Side-chain swaps in a nanobody against a Pseudomonas syringae transporter

The surface covered by this nanobody, on a transporter from the Pseudomonas syringae group, consisted mostly of beta strands, with aromatic, aliphatic and polar side chains lying close together. Every structure described here was predicted, and every change in binding was computed from those structures rather than measured.

Target sequence: MKWYPILGVFTLAIMVGANAADKVEVSNLTVTDTASGKIHYIQGTAHNVSGAPLGFVALTFKLYDSEDNVVGNALAVGQGIGTNENYKFSTGTTLEFSRVELSSIETQ

Starting nanobody sequence: QLQLVESGGGLVQAGGSLRLSCTASGSTYAMGWFRQGPGKEREFVAYIFWKGGSTYYADSVKGRFTISRDNAKNTLYLQMNSLKSEDTAVYYCAAILSGKIPQQVWGKGTRVTVSS

Computed backbone of the complex, before any changes:
């Protein structure tokens, strides 16, 4: 059986460290462009599942080109996310990429 | 277009100190430091917000590193004391641009090598 990449099909697999996964769940990860196509927004929802307020959340993303080379990183930060609250994040980059992957979550 | 220029990296003995600087060419909302050690993923070090001055640190650097800023110079600092070999990394400055929708920018990095 041959393995082929399937264009236009995204499977979000969030592989995060155990402590980060215990505190924040990220969902609905999408990319939206400006009308000019010059800025790419990485958007999603970070849900506080830690059982306590979080004063600080940092989400780091790896950006890949079509050959799966890392071409950069992106960062979304939030403050003051109450217990069981959602932080709807949107972070913009001018880097060109084919795929984005959540690489780490820092909470305090 | 905002640019971030890091400086202050170098070779230092374990137990020593080093101060990193990051100068922004324009207005920022918040800034911080991340680092990437050999064969590792980029990890959070410290972050500071301009309004209110709130600071946050990774557990591995609390008590040893201090993040600060000089608004007049548009410059972010990281004072690193009691350095360990595990602190060896390329240190990256990151900033959030002021604007209606936040946009982030990274510097090119400055290398820190801690010898034992």
């Amino acid at each position: 059986m041959k393995w082929y990449p399937i264009l236009g099909v995204f499977t979000l697999a969030i592989m995060v460290g155990a402590n980060a996964a215990d505190k924040v769940e990220v969902s609905n990860l999408t990319v939206t462009d400006t009308a000019s196509g010059k800025i790419h927004y990485i958007q999603g929802t970070a849900h506080n599942v830690s059982g306590a307020p979080l004063g600080f959340v940092a989400l780091t993303f790896k950006l890949y080109d079509s050959e799966d080379n890392v071409v950069g990183n992106a960062l979304a930060v939030g403050q003051g996310i109450g217990t069981n609250e959602n932080y709807k994040f949107s972070t913009g980059t001018t880097l060109e990429f084919s795929r984005v992957e959540l690489s780490s979550i820092e909470t305090q | 277009q905002l640019q971030l220029v890091e400086s202050g990296g170098g070779l230092v003995q374990a137990g020593g100190s080093l101060r990193l600087s990051c100068t922004a060419s324009g207005s920022t909302y918040a800034m911080g430091w991340f680092r990437q050690g050999p064969g590792k993923e980029r990890e959070f070090v410290a972050y500071i917000f301009w309004k209110g001055g709130s600071t946050y640190y990774a557990d591995s650097v609390k008590g040893r590193f201090t993040i600060s800023r000089d608004n007049a110079k548009n410059t972010l600092y990281l004072q690193m004391n009691s350095l360990k070999s595990e602190d060896t990394a390329v240190y990256y400055c990151a900033a959030i641009l002021s604007g209606k929708i936040p946009q982030q920018v990274w510097g090119k990095g400055t290398r820190v090598t801690v010898s034992s």

Residues are numbered sequentially along each chain, without an antibody numbering scheme. Each design was made from the best so far, called the reference, and compared with it. The starting nanobody was the first reference.

The first swap, Q104S, came out far ahead in the prediction. Binder Gln104 had rested against target Ala74 and Leu75, with a main-chain hydrogen bond to target Gly92. Serine kept that bond and the Leu75 contact, and added hydrogen bonds to the target's Thr91 and Leu75 backbone. Binder Ile96 also reached target Leu75, although binder Glu41 and Arg42 lost some packing. A short hydroxyl side chain apparently suited polar partners so close at hand. This design became the reference.

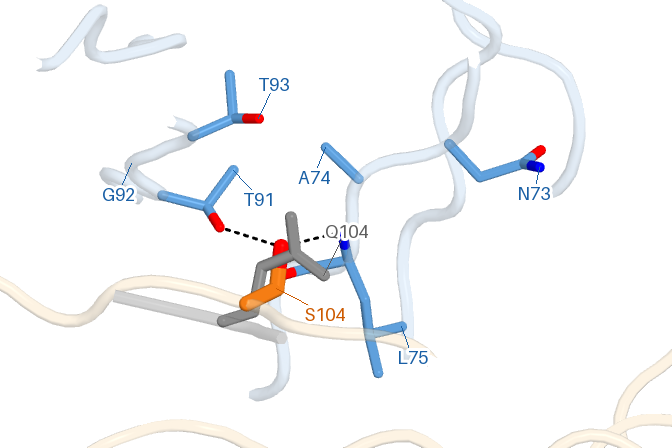
Q104S near target Leu75, Thr91 and Gly92, with the old side chain gray, the new one orange and target residues blue. In every panel, a dashed line is a polar contact in that particular model; the text follows the consensus of the predictions, so the two can differ.

Combining Y47P with S104F was predicted to be severely damaging. The model could not place this binder reliably, so its contacts were unknown. Phenylalanine lacks the hydroxyl of binder Ser104 and needs much more room, while proline removed the ring that had covered target Phe56, Leu75 and Val77 and may have distorted the binder's strand. Either swap could have been responsible.

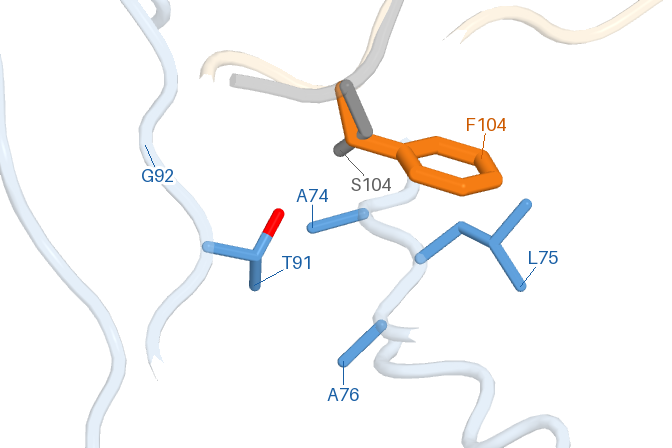
S104F, laid onto the earlier design's pose, near target Ala74, Leu75, Thr91 and Gly92.

The design with K100P and S104Q was less likely to bind, by the model. Binder position 100 had no consistent target contact as either residue. Restoring glutamine at 104 removed the hydrogen bonds to target Leu75 and Thr91, and binder Ile96 left Leu75. That reversal plausibly explained the decline, though proline may have had its own effect.

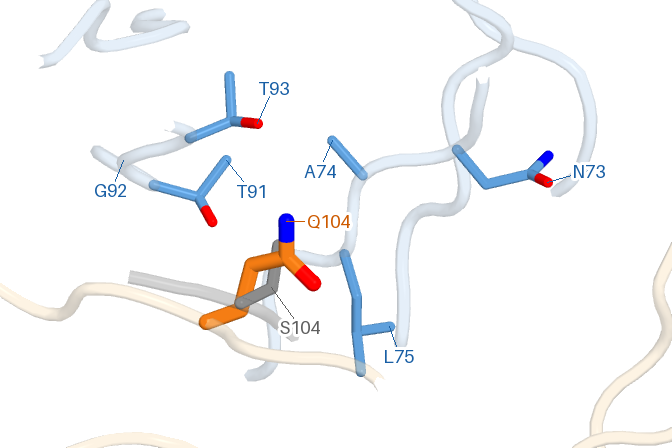
S104Q beside target Ala74, Leu75, Thr91 and Gly92.

S54T with I101F was predicted to be tolerated, finishing about level with the reference, which was retained. Serine and threonine at binder position 54 both merely grazed target Gln79, and phenylalanine at 101 lay against target Tyr41 as isoleucine had. The extra bulk found no new partner.

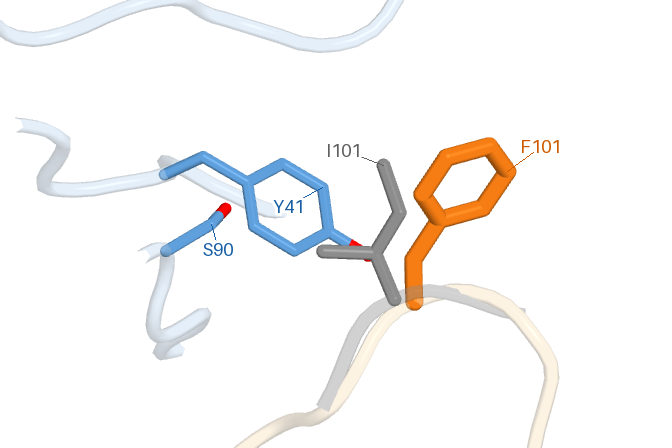
I101F beside target Tyr41 and Ser90.

The swap Q103K came out behind in the prediction. Both glutamine and lysine sat against target Gly92, so the contacts did not explain the difference. The added positive charge may have been poorly accommodated.

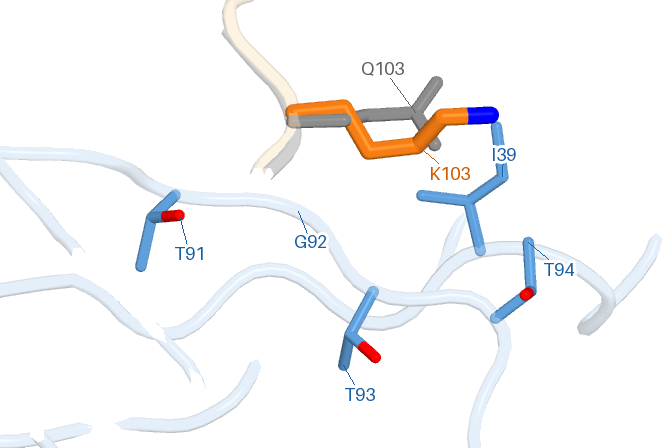
Q103K near target Ile39, Gly92 and Thr94.

Together, F49T and Y56F were predicted to be damaging. Binder Phe49 had spanned target Phe56, Val77 and Gln79, whereas threonine scarcely reached Gln79. At binder position 56, phenylalanine preserved the ring's packing but lost tyrosine's hydrogen bonds to the target's Gln79 and Gly55 backbone. Nonpolar coverage and polar bonding were lost at once, so their costs could not be separated.

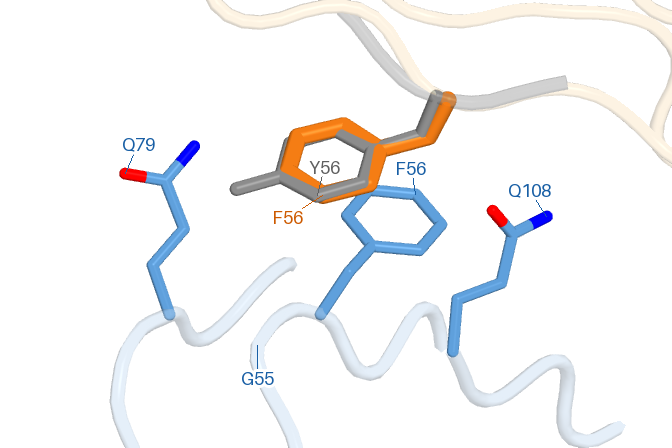
Binder swap Y56F among target Gly55, Phe56, Gln79 and Gln108.

With S104L, the nanobody was far less likely to bind, by the model, and no dependable arrangement of the complex emerged. Leucine has no hydroxyl to offer target Leu75 or Thr91, and its branched side chain probably crowded the space that serine had fitted. Changing this position alone was enough to upset the predicted interface.

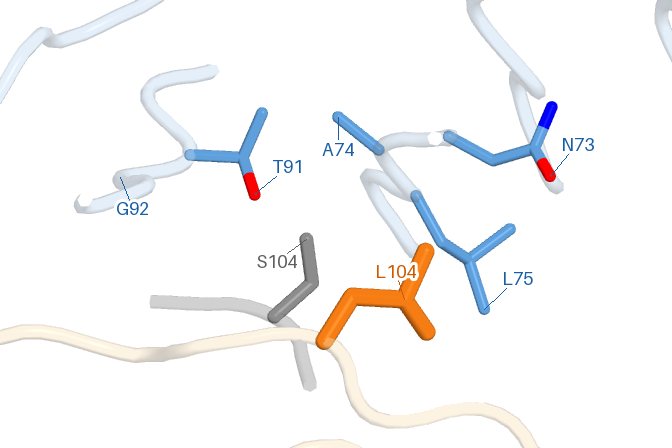
S104L near target Ala74, Leu75, Thr91 and Gly92.

F49I finished behind the reference in the prediction. Isoleucine kept contact with target Gln79 but gave up target Phe56 and Val77. Binder Tyr47 also lost target Leu75, and binder Ile96 lost target Val77, just as in the design containing Thr49. Hydrophobic character alone seemed insufficient at 49, where the reach and flat face of a ring probably mattered.

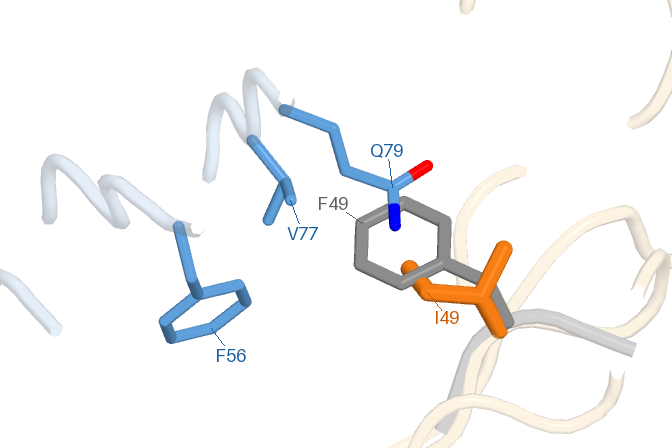
F49I facing target Phe56, Val77 and Gln79.

The pair I101P and S104T came out far behind in the prediction. Threonine reproduced serine's hydrogen bonds, and proline still met target Tyr41. Binder Ile96 lost target Leu75 while binder Glu41 and Arg42 regained packing, which hardly accounted for so large a fall. Threonine's extra methyl group or proline's constraint on the loop may have introduced strain.

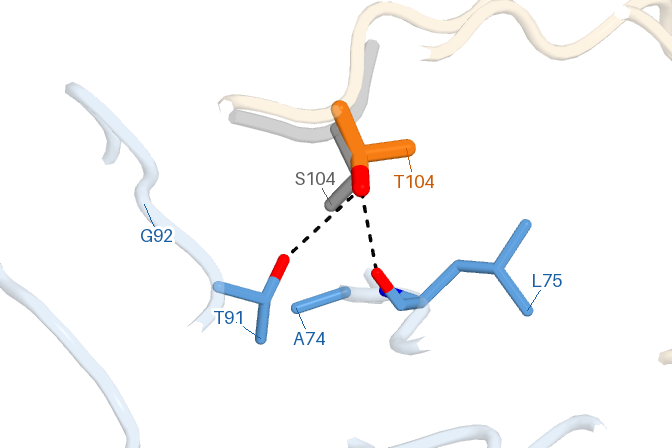
S104T alongside target Ala74, Leu75, Thr91 and Gly92.

I96W with P102L was predicted to be highly damaging, and the binder's position on the target became uncertain. Binder Ile96 had nestled against target Leu75 and Val77, while the backbone of binder Pro102 had bonded to target Gly92. Tryptophan may have been too large for the isoleucine's place, but this design did not isolate either swap.

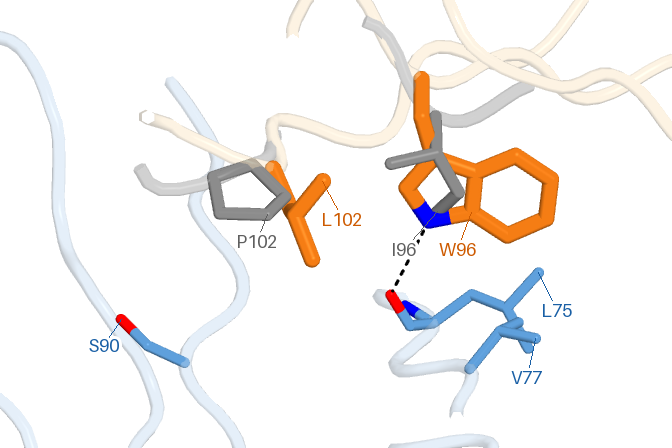
I96W and P102L with target Leu75, Val77 and Ser90.

The model judged the Y56L design much less likely to bind. Leucine touched target Phe56, Glu106 and Gln108, but lost the packing against target Gly55 and the hydrogen bonds to Gly55 and Gln79. Farther away, binder Phe44 left target Phe56 and binder Ser104 lost its bond to target Thr91. New contacts from binder Tyr29 and Tyr47 did not compensate, suggesting that Tyr56 helped to seat the whole interface.

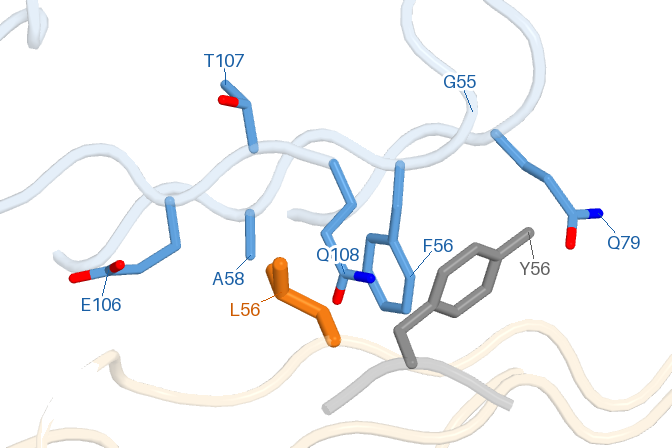
Binder swap Y56L among target Gly55, Phe56, Gln79, Glu106 and Gln108.

I101R with P102L was predicted to be advantageous. Arginine lay against target Tyr41 as isoleucine had, and leucine preserved the main-chain bond to target Gly92, so the contacts gave no clear reason. Arginine can lay its charged end over an aromatic ring, and replacing proline may have relaxed the loop, but neither swap could be credited alone. Both were carried forward in the new reference.

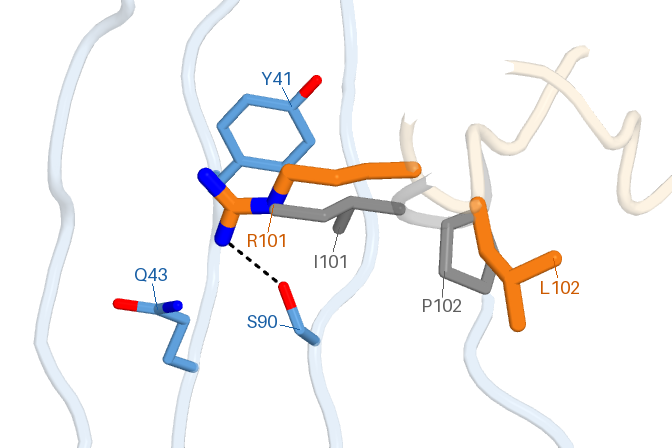
I101R and P102L near target Tyr41, Gln43 and Ser90.

Made from that reference, R101P fell behind in the prediction. Proline maintained contact with target Tyr41, and binder Gln103 gained a contact with target Ile39. Simply touching Tyr41 thus seemed insufficient, and arginine's length, charge or greater backbone freedom may have contributed.

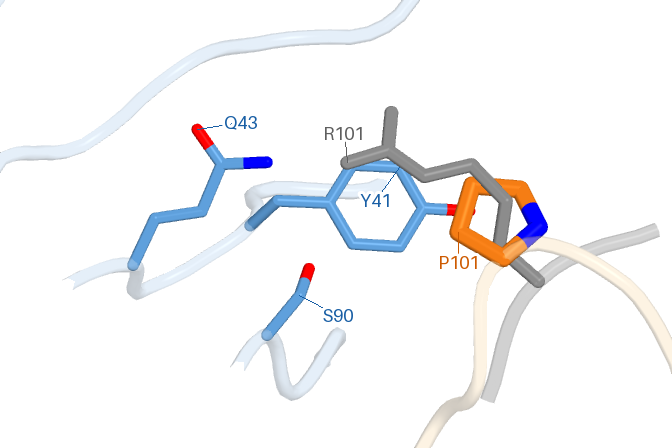
R101P beside target Tyr41, Gln43 and Ser90.

L102S made binding less likely, by the model. Serine kept the main-chain hydrogen bond to target Gly92 and even added one to target Ser90. The additional bond did not secure a better result, perhaps because leucine had supported the shape of the binder's loop.

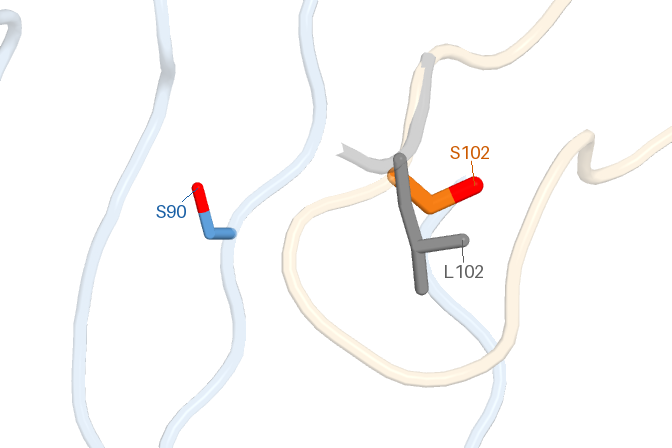
L102S next to target Ser90.

At the same position, L102T came out far behind in the prediction. The backbone bond to target Gly92 persisted, leaving the loss unexplained by contacts. Both small polar replacements had now fared worse than leucine, and threonine's branching close to the backbone may have imposed a further cost.

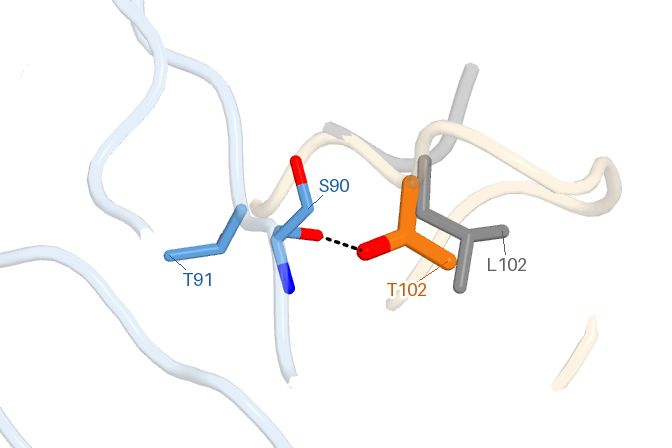
L102T next to target Ser90 and Thr91.

The swap Y47V came out ahead in the prediction. Binder Tyr47 had touched target Phe56, Leu75 and Val77, whereas valine touched only Phe56. Meanwhile, binder Phe49 gained a contact with target Gly78. The smaller side chain may have let the neighboring ring settle more closely onto the strand. Val47 was kept, and this design became the reference.

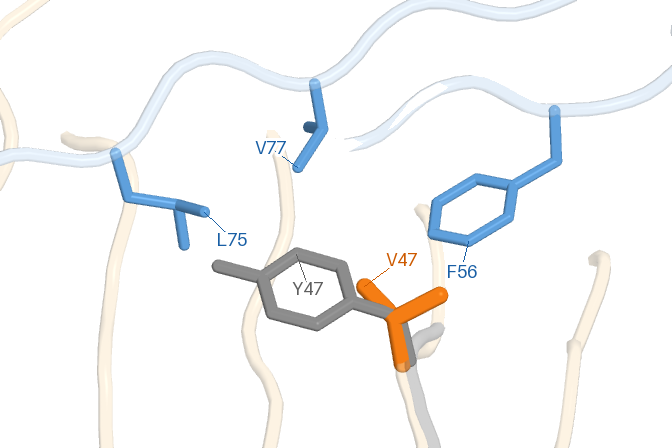
Y47V facing target Phe56, Leu75 and Val77.

R101W was predicted to be damaging. In the current reference, binder Arg101 both lay against target Tyr41 and hydrogen-bonded to target Ser90. Tryptophan retained only the Tyr41 contact, and binder Ser104 lost a backbone hydrogen bond to target Thr91. A large ring appeared to be a poor substitute for a flexible, charged hydrogen-bond donor.

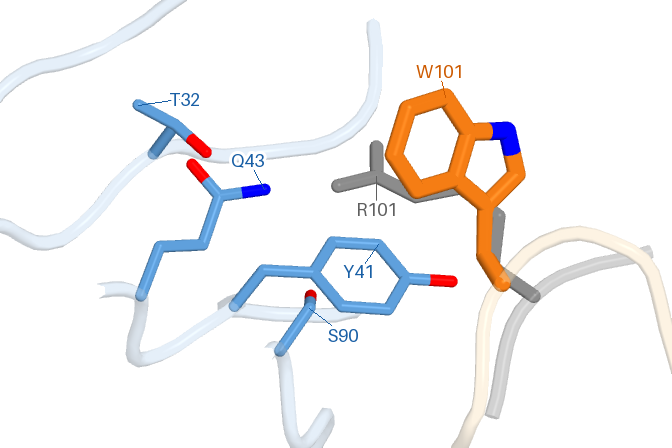
R101W among target Thr32, Tyr41, Gln43 and Ser90.

The design carrying A30Y and Y56F was far less likely to bind, by the model. Binder Ala30 had only brushed target Val77, and tyrosine reached both Leu75 and Val77, but binder Tyr29 lost Val77, Phe49 lost target Gly78, and Ser104 lost its backbone bond to target Thr91. Phenylalanine at binder position 56 again forfeited the hydrogen bonds to target Gly55 and Gln79. Crowding at 30 and the missing hydroxyl at 56 could both have contributed.

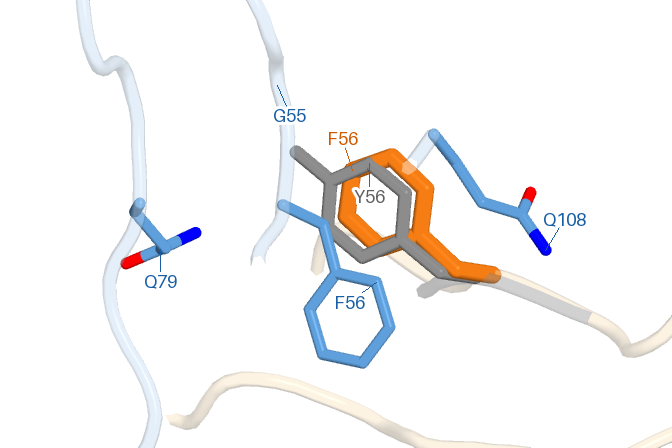
Binder swap Y56F beside target Gly55, Phe56, Gln79 and Gln108.

The best design overall carried Y47V, I101R, P102L and Q104S. It came out far ahead of the starting nanobody in the prediction, and its interface was modelled with confidence.

Final nanobody sequence: QLQLVESGGGLVQAGGSLRLSCTASGSTYAMGWFRQGPGKEREFVAVIFWKGGSTYYADSVKGRFTISRDNAKNTLYLQMNSLKSEDTAVYYCAAILSGKRLQSVWGKGTRVTVSS

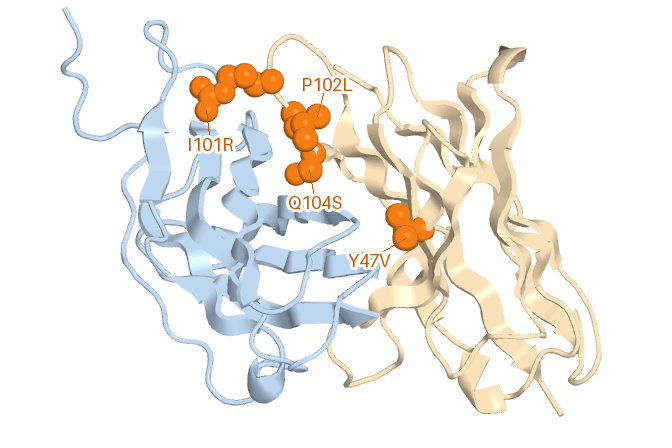
The whole final complex, with the target pale blue, the binder pale orange and the side chains changed by Y47V, I101R, P102L and Q104S as orange spheres.

Against this target, the predictions favored a binder loop hydrogen-bonded closely to the strands around target Leu75, Thr91 and Gly92. Small, polar serine at binder position 104 gave the clearest gain. Beside it, the preferred residues were arginine at 101, reaching target Tyr41 and Ser90, leucine at 102, bonded through its backbone to target Gly92, and glutamine at 103.

The predictions also favored nonpolar cover over target Phe56, Leu75 and Val77, with an aromatic ring at binder position 49, a compact valine at 47 and isoleucine retained at 96. Binder position 56 was best as tyrosine, combining ring packing with hydrogen bonds to target Gly55 and Gln79. Binder Tyr29, Phe34, Phe44, Tyr57 and Trp106, and the salt bridge from binder Glu41 to target Lys62, completed the interface but were never varied.

The single swaps argued against larger side chains at binder position 104, aliphatic replacements at 49 or 56, proline or tryptophan at 101, small polar residues at 102 and lysine at 103. Large aromatics at 30 and 96 were also suspect, although they appeared only alongside other swaps.